# Design review: a minibinder against SirA

The target is the sporulation inhibitor of replication protein SirA, from *Oceanobacillus*.

Target sequence: MYEYSIYRIREEIANHYYHKSDILYRFLKEYEKNKELLYLHGQFLYITNKFTQKKIELYLNKYLAKTISYITEQSKIKIFNEKQSITLHLNKYCINFRCESLHDAEEFLFPVLRKYDSLLFVIGNQHVNYGWISPISKLNTDHGNLVLYSSR

Starting binder: MSEEELADFLLLPVPNEEDFPPASELNDAADVDPKVRRVIERELRDFFGYEEVEIVGYREEEEETRYFIKARDKNGKERLFLATLYLPPPDQ

Predicted complex (target, then binder):
């Protein structure tokens, strides 16, 4: 199981740093480690937008494939079919989820999230894997791991 | 350091001056690498529209250097910025 974080990046910042996704990654990791540093927190709020759980649920209703269901428990959303599931943990500025491979996220989750916002930035928490949710995708030939392309 | 190596450079505003470290805790801005100063000035001018730059000082960390900046636009309005130069991860 691999854990991922999703951030919604403000358009002006995404456009400016689109080809420098590695520095966005390093900043977000530094912010996650040092939330007490007020200048980093201020910069984080400057570059990000909030998630709205109600709007996420509306987009799930509209855009999930008919064979896929979801249920909500407070700030958690479980997305599933007969064989697989993904659980989202929604915070104001971050979505966290766990999956065995990004193939599952690409099947169940990412198509809906792209409708919600094309400027979502995804970060792996256990190893260095990061990128924009709306790139020209290129899949790793190791089927257990998807590599999100940075536009570097 | 070359300007290509400065590709790992992030410059963003900071809302409050109270969030800067005290000036006594910062290295002297006179010691800033001229190439870094040029990149900061270019980024502030070209992306943010700020033409006058004062580097207040900087602080070196293990994997990054942070530059604390006051800048003024063409109307004289001042804004605070933090520039972070991310150092390459250590190679073997």
């Amino acid at each position: 199981m691999y854990e991922y974080s999703i951030y919604r990046i403000r358009e002006e910042i995404a456009n400016h740093y689109y080809h420098k996704s590695d520095i966005l990654y390093r900043f977000l990791k530094e912010y996650e480690k040092n939330k007490e540093l007020l200048y980093l927190h201020g910069q984080f709020l400057y570059i990000t937008n909030k998630f709205t759980q109600k709007k996420i649920e509306l987009y799930l209703n509209k855009y999930l494939a008919k064979t896929i269901s979801y249920i909500t428990e407070q700030s958690k959303i479980k997305i599933f079919n007969e064989k697989q599931s993904i659980t989202l943990h929604l915070n104001k500025y971050c979505i966290n989820f766990r999956c065995e491979s990004l193939h599952d996220a690409e099947e169940f989750l990412f198509p809906v999230l792209r409708k919600y916002d094309s400027l979502l930035f995804v970060i792996g928490n256990q190893h260095v894997n990061y990128g924009w949710i709306s790139p020209i995708s290129k899949l790793n030939t190791d089927h257990g791991n998807l590599v999100l392309y940075s536009s570097r | 350091m070359s300007e290509e190596e400065l590709a790992d450079f992030l410059l963003l505003p900071v809302p409050n001056e109270e969030d800067f470290p005290p000036a006594s805790e910062l290295n002297d801005a006179a010691d800033v690498d001229p190439k870094v100063r040029r990149v900061i000035e270019r980024e502030l001018r070209d992306f943010f529209g700020y033409e006058e730059v004062e580097i207040v000082g900087y602080r070196e960390e293990e994997e990054e250097t942070r530059y604390f900046i006051k800048a003024r636009d063409k109307n004289g309005k001042e804004r605070l910025f933090l520039a972070t130069l991310y150092l390459p991860p250590p190679d073997q």

Every structure and outcome here reflects how a prediction model sees the interface, and none is a laboratory measurement.

## 1. Binder positions 10 and 73

With phenylalanine in place of Leu10 and asparagine in place of Asp73, the modelled interface improves. On the first strand, Phe10 keeps leucine's contacts with target Tyr17, Ile23 and Phe27 and adds Leu24 and Ile47. Position 73 has no steady contact either way, so fuller hydrophobic packing is the likelier, though untested, explanation. This variant becomes the template.

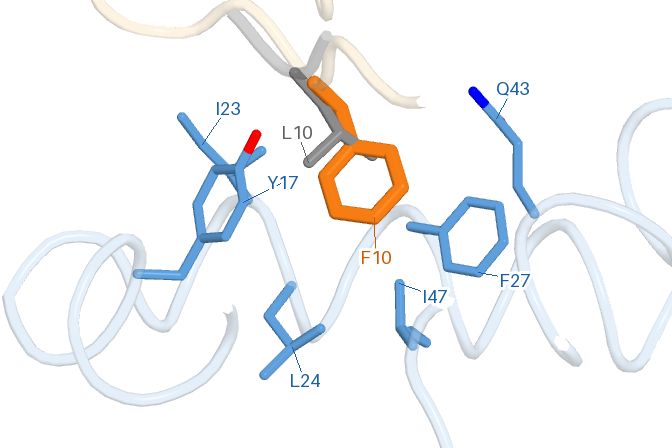
Phenylalanine in place of Leu10 near target Tyr17, Ile23, Leu24, Phe27 and Ile47, with the old side chain gray, the new orange and the target blue. Dashes in these pictures mark polar contacts in a single prediction; the text goes by what most predictions agree on, which may be fewer bonds.

## 2. Binder positions 10 and 47

Alanine goes in place of Phe10 and glutamine in place of Phe47, and the modelled interface deteriorates. Ala10 only grazes target Tyr17 and Ile23, while Gln47, on the second helix, still rests against target His16. The vacated hydrophobic patch probably matters most. Neither mutation is kept.

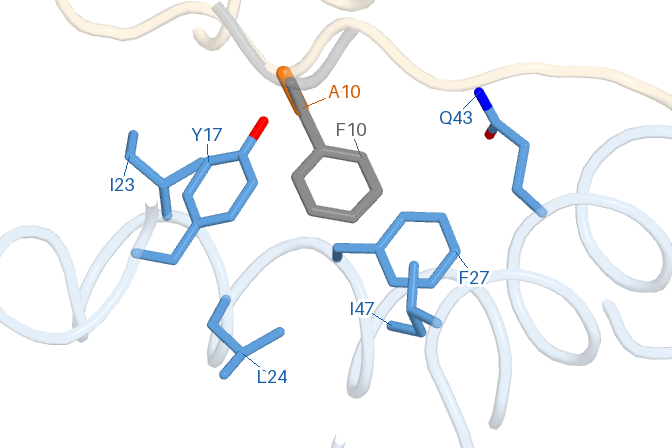
Alanine in place of Phe10, with target Tyr17, Ile23, Phe27 and Ile47.

## 3. Binder position 12

Alanine in place of Leu12 improves the modelled interface. This strand position gives up packing against target Tyr46 and Ile47 but retains its contact and backbone hydrogen bond with Gln43. Binder Phe47 gains target Ile13, and binder Phe10 loses target Leu24. A smaller side chain may let the strand settle more comfortably. Ala12 joins the template.

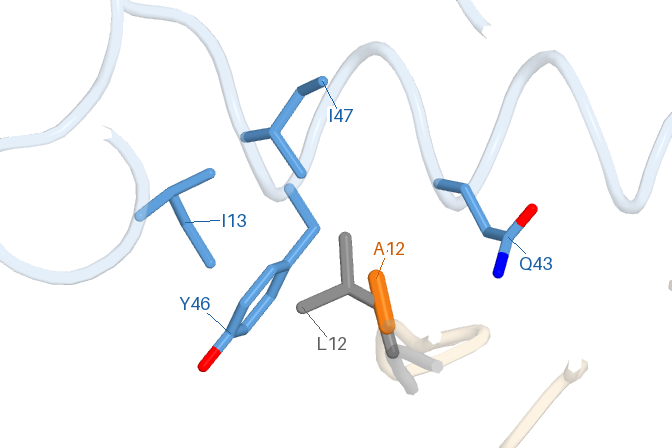
Alanine in place of Leu12, with target Ile13, Gln43, Tyr46 and Ile47.

## 4. Binder positions 12 and 66

With glutamate in place of Ala12 and leucine in place of Arg66, the modelled interface deteriorates sharply. Glu12 hydrogen-bonds to target His16 and Tyr17, but binder Glu43 loses its own bond to His16. On the third strand, Leu66 forfeits arginine's salt bridge to target Glu30 and hardly reaches Tyr39. The lost bridge or a partly buried charge could be responsible. The template stands.

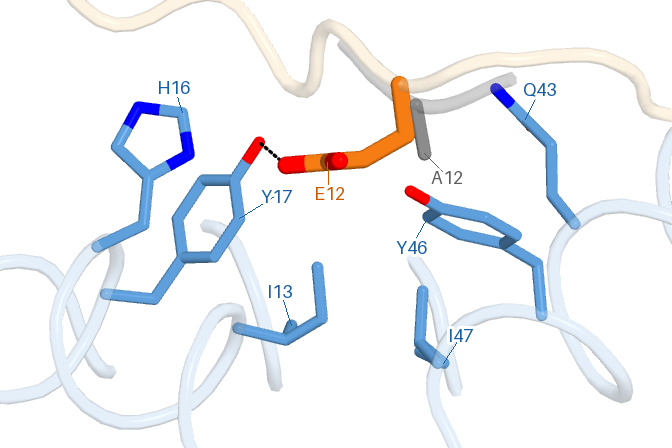
Glutamate in place of Ala12, with target His16, Tyr17 and Gln43.

## 5. Binder positions 8 and 13

The variant with asparagine in place of Asp8 and glutamate in place of Pro13 sees the modelled interface deteriorate. Asn8 removes a like-charge pairing with target Asp22 and still touches Ile23. Glu13 packs against target Tyr46 as proline does, so these contacts explain little; proline's rigidity may matter. Both are dropped.

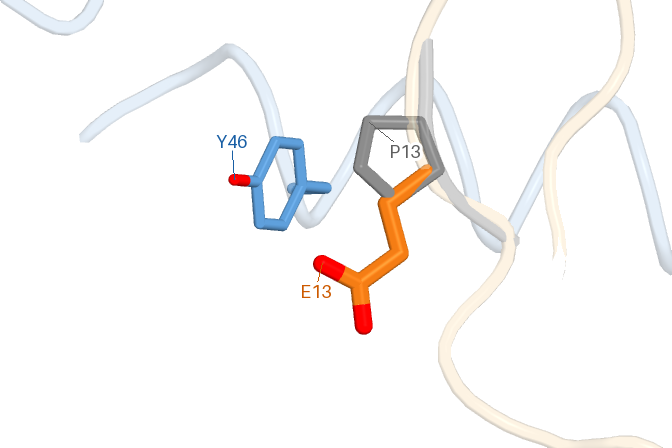
Glutamate in place of Pro13, beside target Tyr46.

## 6. Binder position 89

Arginine in place of Pro89 leaves the modelled interface essentially unchanged. This loop position goes from no steady contact to sitting near the like charge of target Arg26, at no evident cost. The template keeps proline.

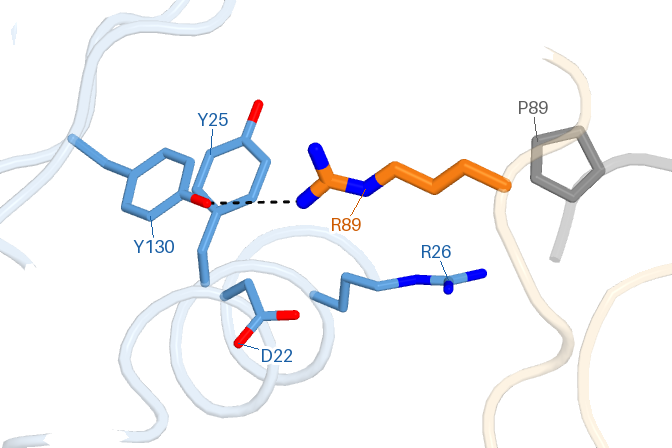
Arginine in place of Pro89 near target Asp22, Tyr25, Arg26 and Tyr130, with the old binder overlaid on the new pose.

## 7. Binder positions 13 and 82

Given glutamine in place of Pro13 and valine in place of Leu82, the modelled interface deteriorates markedly. Gln13 still meets target Tyr46. On the fourth strand, the shorter Val82 keeps target Tyr39 and the backbone bond to Gln43 but stops packing against Gln43. Thinner packing and a looser backbone are both plausible causes. Neither mutation stays.

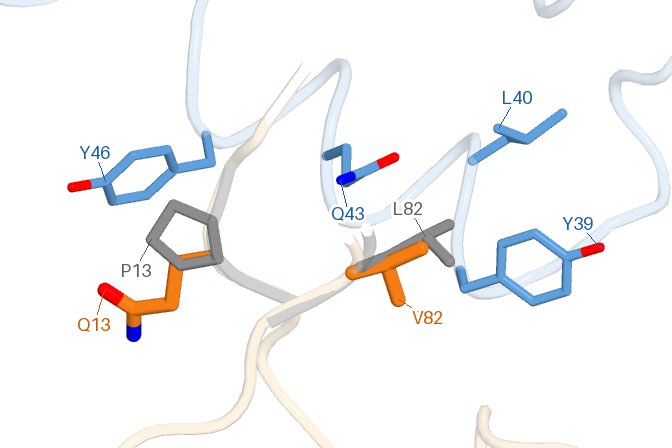
Valine in place of Leu82 and glutamine in place of Pro13, with target Tyr39, Leu40, Gln43 and Tyr46.

## 8. Binder position 87

With lysine in place of Leu87, the modelled interface holds level. This loop residue, without a steady contact in the template, gains a backbone hydrogen bond to target Arg26, a kind of bond that needs no particular side chain. The template is unchanged.

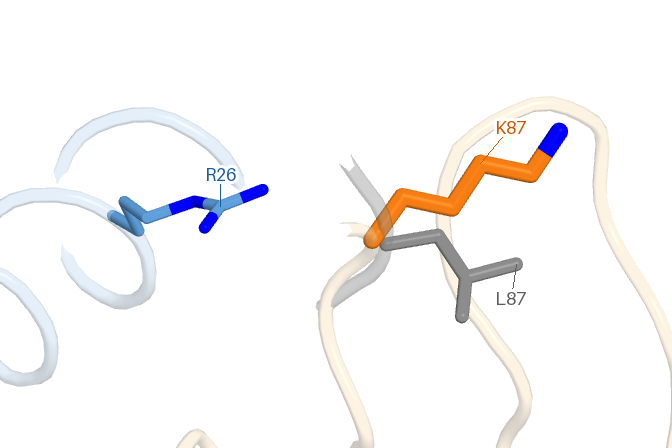
Lysine in place of Leu87, beside target Arg26.

## 9. Binder positions 15 and 43

Threonine in place of Pro15 and tyrosine in place of Glu43 make little difference to the modelled interface. Thr15 loosens the loop's contact with target Gly42. Tyr43, on the second helix, keeps the hydrogen bond to target His16, packs against it and also bonds to Tyr17. Gain and loss may cancel, and neither mutation is adopted.

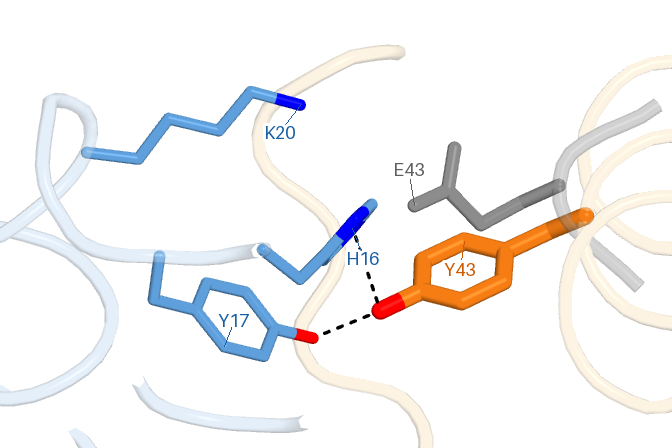
Tyrosine in place of Glu43, with target His16, Tyr17 and Lys20.

## 10. Binder positions 59 and 86

Isoleucine goes in place of Arg59 and arginine in place of Tyr86, and the modelled interface stays much the same. Position 59 loses only a glancing contact with target Tyr39. Arg86 gives up hydrogen bonds to target Glu30 and the Phe27 backbone and lies against the like-charged Arg26. A new salt bridge from binder Asp8 to that arginine may compensate. The template remains.

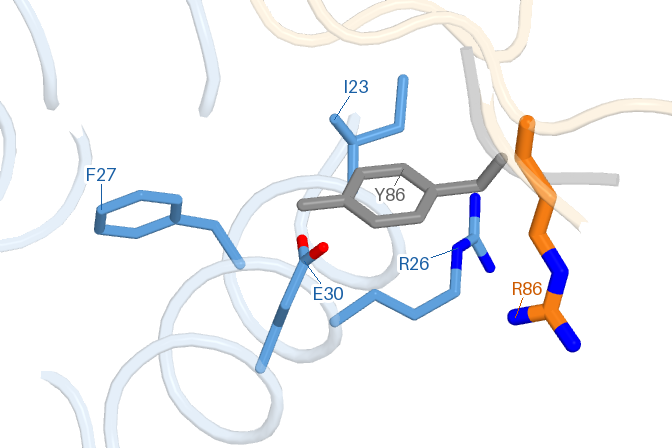
Arginine in place of Tyr86, with target Ile23, Arg26, Phe27 and Glu30.

## 11. Binder positions 82 and 84

Phenylalanine in place of Leu82, with isoleucine in place of Thr84, makes the modelled interface deteriorate steeply. Phe82 adds target Leu40 to its contacts, and Ile84 brushes target Phe27, Glu30, Leu40 and Gln43. However, binder Pro21 and Arg66 stop packing against target Tyr39, which suggests crowding. Both are discarded.

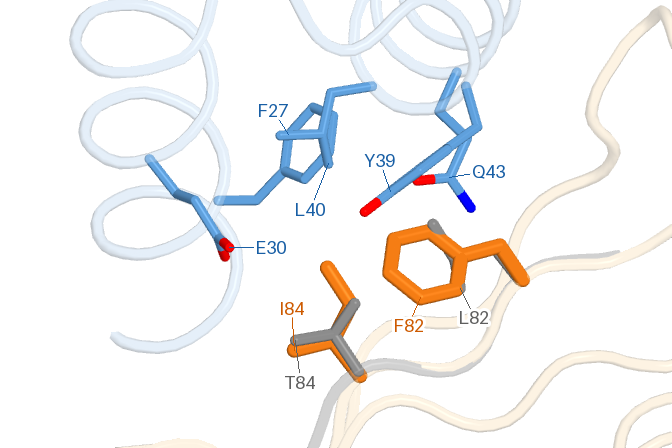
Phenylalanine in place of Leu82 and isoleucine in place of Thr84, with target Phe27, Glu30, Tyr39, Leu40 and Gln43.

## 12. Binder positions 9 and 87

The modelled interface, with valine in place of Phe9 and lysine in place of Leu87, improves. Like phenylalanine, Val9 only skims target Tyr17 and Ile23, and Lys87 again bonds through its backbone to target Arg26. Binder Phe10, Phe48 and Tyr86 gain packing against target Gln43, Tyr46 and Glu30, respectively. Lys87 alone is neutral, so Val9 or the combination probably acts indirectly. Both enter the template.

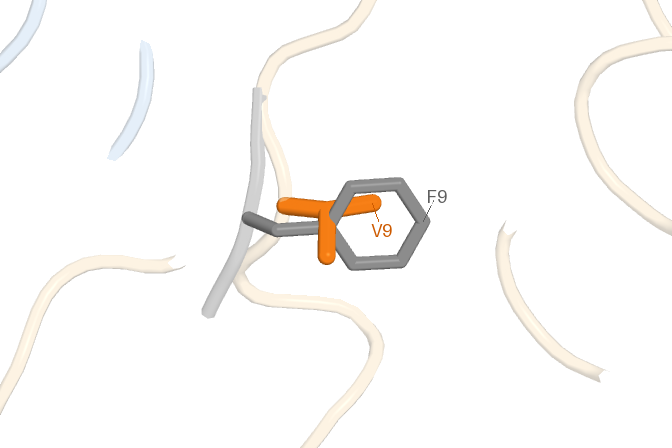
Valine in place of Phe9, with no target residue close enough to draw.

## 13. Binder positions 13 and 66

With aspartate in place of Pro13 and phenylalanine in place of Arg66, the modelled interface deteriorates greatly. Asp13 still touches target Tyr46, but neighboring Val14 loses target Tyr39 and Gln43. Phe66 packs against target Tyr39 and Leu40 but cannot reproduce arginine's salt bridge to Glu30 or hydrogen bond to Tyr39. Either mutation could be the cause, and neither is retained.

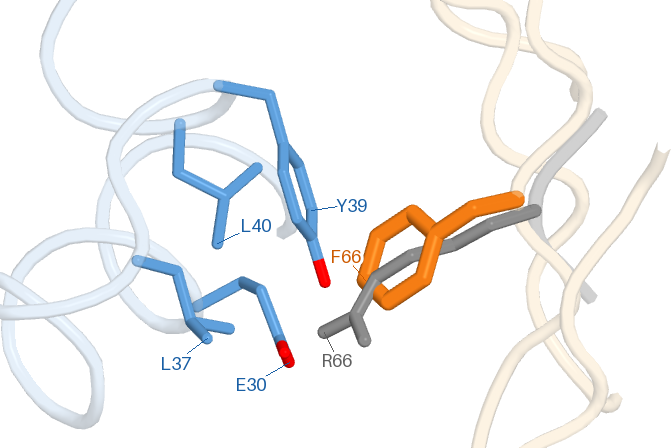
Phenylalanine in place of Arg66, with target Glu30, Leu37, Tyr39 and Leu40.

## 14. Binder positions 86 and 88

Phenylalanine in place of Tyr86 and leucine in place of Pro88 leave the modelled interface about where it is. Phe86 still packs against target Arg26 and Phe27 but loses tyrosine's hydrogen bonds, which again appear dispensable. Position 88 grazes target Arg26 either way. The template carries on.

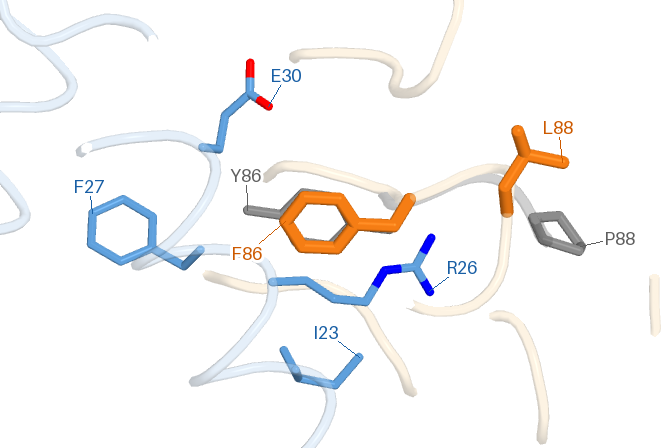
Phenylalanine in place of Tyr86 and leucine in place of Pro88, with target Ile23, Arg26, Phe27 and Glu30.

## 15. Binder positions 12 and 79

When the binder has phenylalanine in place of Ala12 and lysine in place of Arg79, the modelled interface deteriorates severely. Phe12 adds contacts with target Ile13, Tyr17, Tyr46 and Ile47, but binder Leu11 loses its backbone bond to target Tyr17. Position 79 sheds only a faint contact with target Tyr46. The ring probably displaces the strand, consistent with alanine outperforming leucine. Both are set aside.

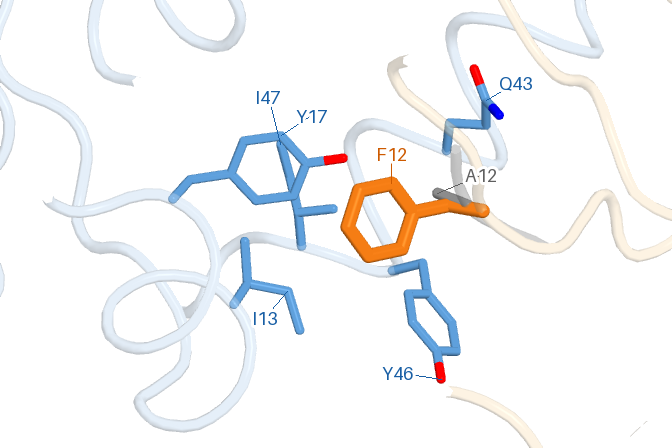
Phenylalanine in place of Ala12, with target Ile13, Tyr17, Gln43, Tyr46 and Ile47.

## 16. Binder positions 10 and 82

Glutamine goes in place of Phe10 and arginine in place of Leu82, and the modelled interface deteriorates drastically. The binder can no longer be placed reliably, so its new contacts are unknown. Putting polar groups into the hydrophobic sites at target Phe27 and Tyr39 is a likely cause. The template stands.

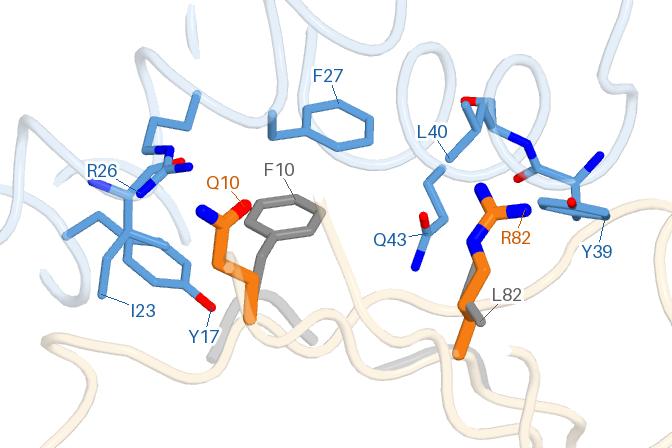
Glutamine in place of Phe10 and arginine in place of Leu82, overlaid on the earlier pose near target Tyr17, Phe27, Tyr39 and Gln43.

## 17. Binder position 47

Arginine in place of Phe47 barely shifts the modelled interface. Phenylalanine packs against target Glu12, Ile13 and His16; arginine instead forms a salt bridge with Glu12 and both packs against and hydrogen-bonds to His16 and Tyr17. This site seems to accept either chemistry. Phe47 stays.

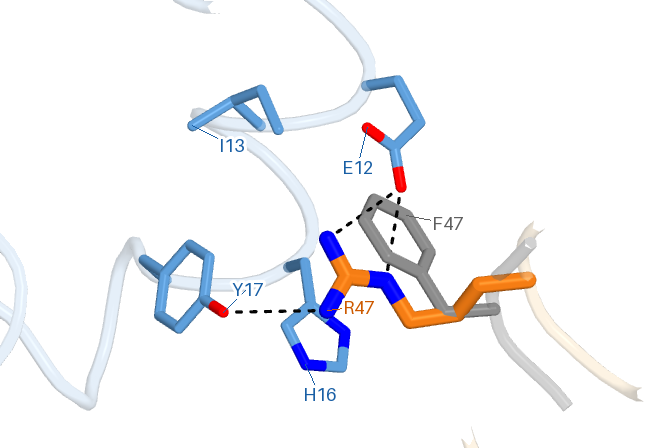
Arginine in place of Phe47, with target Glu12, Ile13, His16 and Tyr17.

## 18. Binder position 63

With asparagine in place of Glu63, the modelled interface is effectively the same. Both loop residues scarcely reach target Arg26, so the charge probably contributes little. The mutation is not kept.

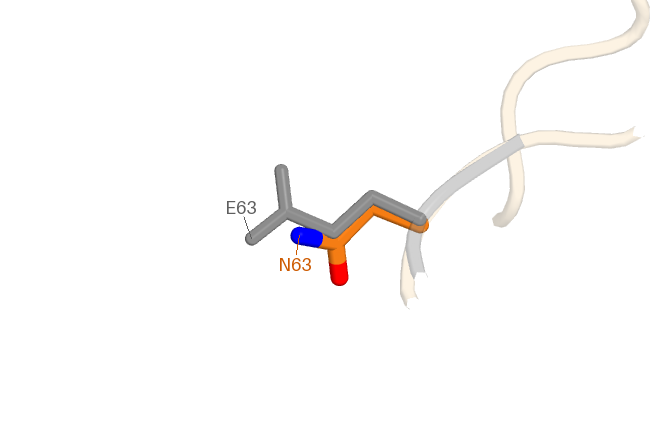
Asparagine in place of Glu63, with no target residue close enough to draw.

## The resulting design

The best design is variant 12, which carries Val9, Phe10, Ala12, Asn73 and Lys87. Its modelled interface is confidently predicted and greatly improved over the start.

Final binder: MSEEELADVFLAPVPNEEDFPPASELNDAADVDPKVRRVIERELRDFFGYEEVEIVGYREEEEETRYFIKARNKNGKERLFLATLYKPPPDQ

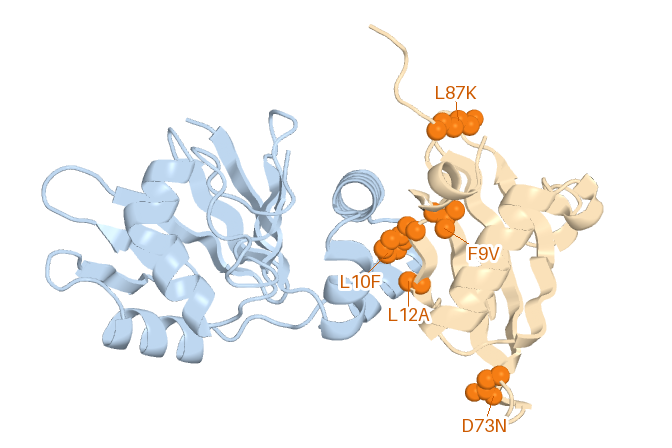
The final complex, with the target pale blue, the binder pale orange and side chains that differ from the start as orange spheres.

## What the predictions favor against SirA

The predictions favor a binder strand held by backbone hydrogen bonds from positions 11 and 12 to target Tyr17 and Gln43. Position 10 suits a large hydrophobic side chain, with phenylalanine covering target Tyr17, Ile23, Phe27 and Ile47. Position 12 does best with alanine, even though larger residues touch more of the target.

They also favor keeping binder Pro13 against target Tyr46, Leu82 against target Tyr39 and Gln43, and Arg66 paired with target Glu30 and Tyr39. Every variant replacing one of these does worse, although each also carries a second mutation. Binder positions 43, 47, 63 and 86 to 89 appear more tolerant.

The predictions disfavor small or polar residues at binder position 10, bulk or charge at 12, a change of size or charge at 82, and loss of the positive charge at 66. Extra contacts that disturb their neighbors bring no predicted benefit.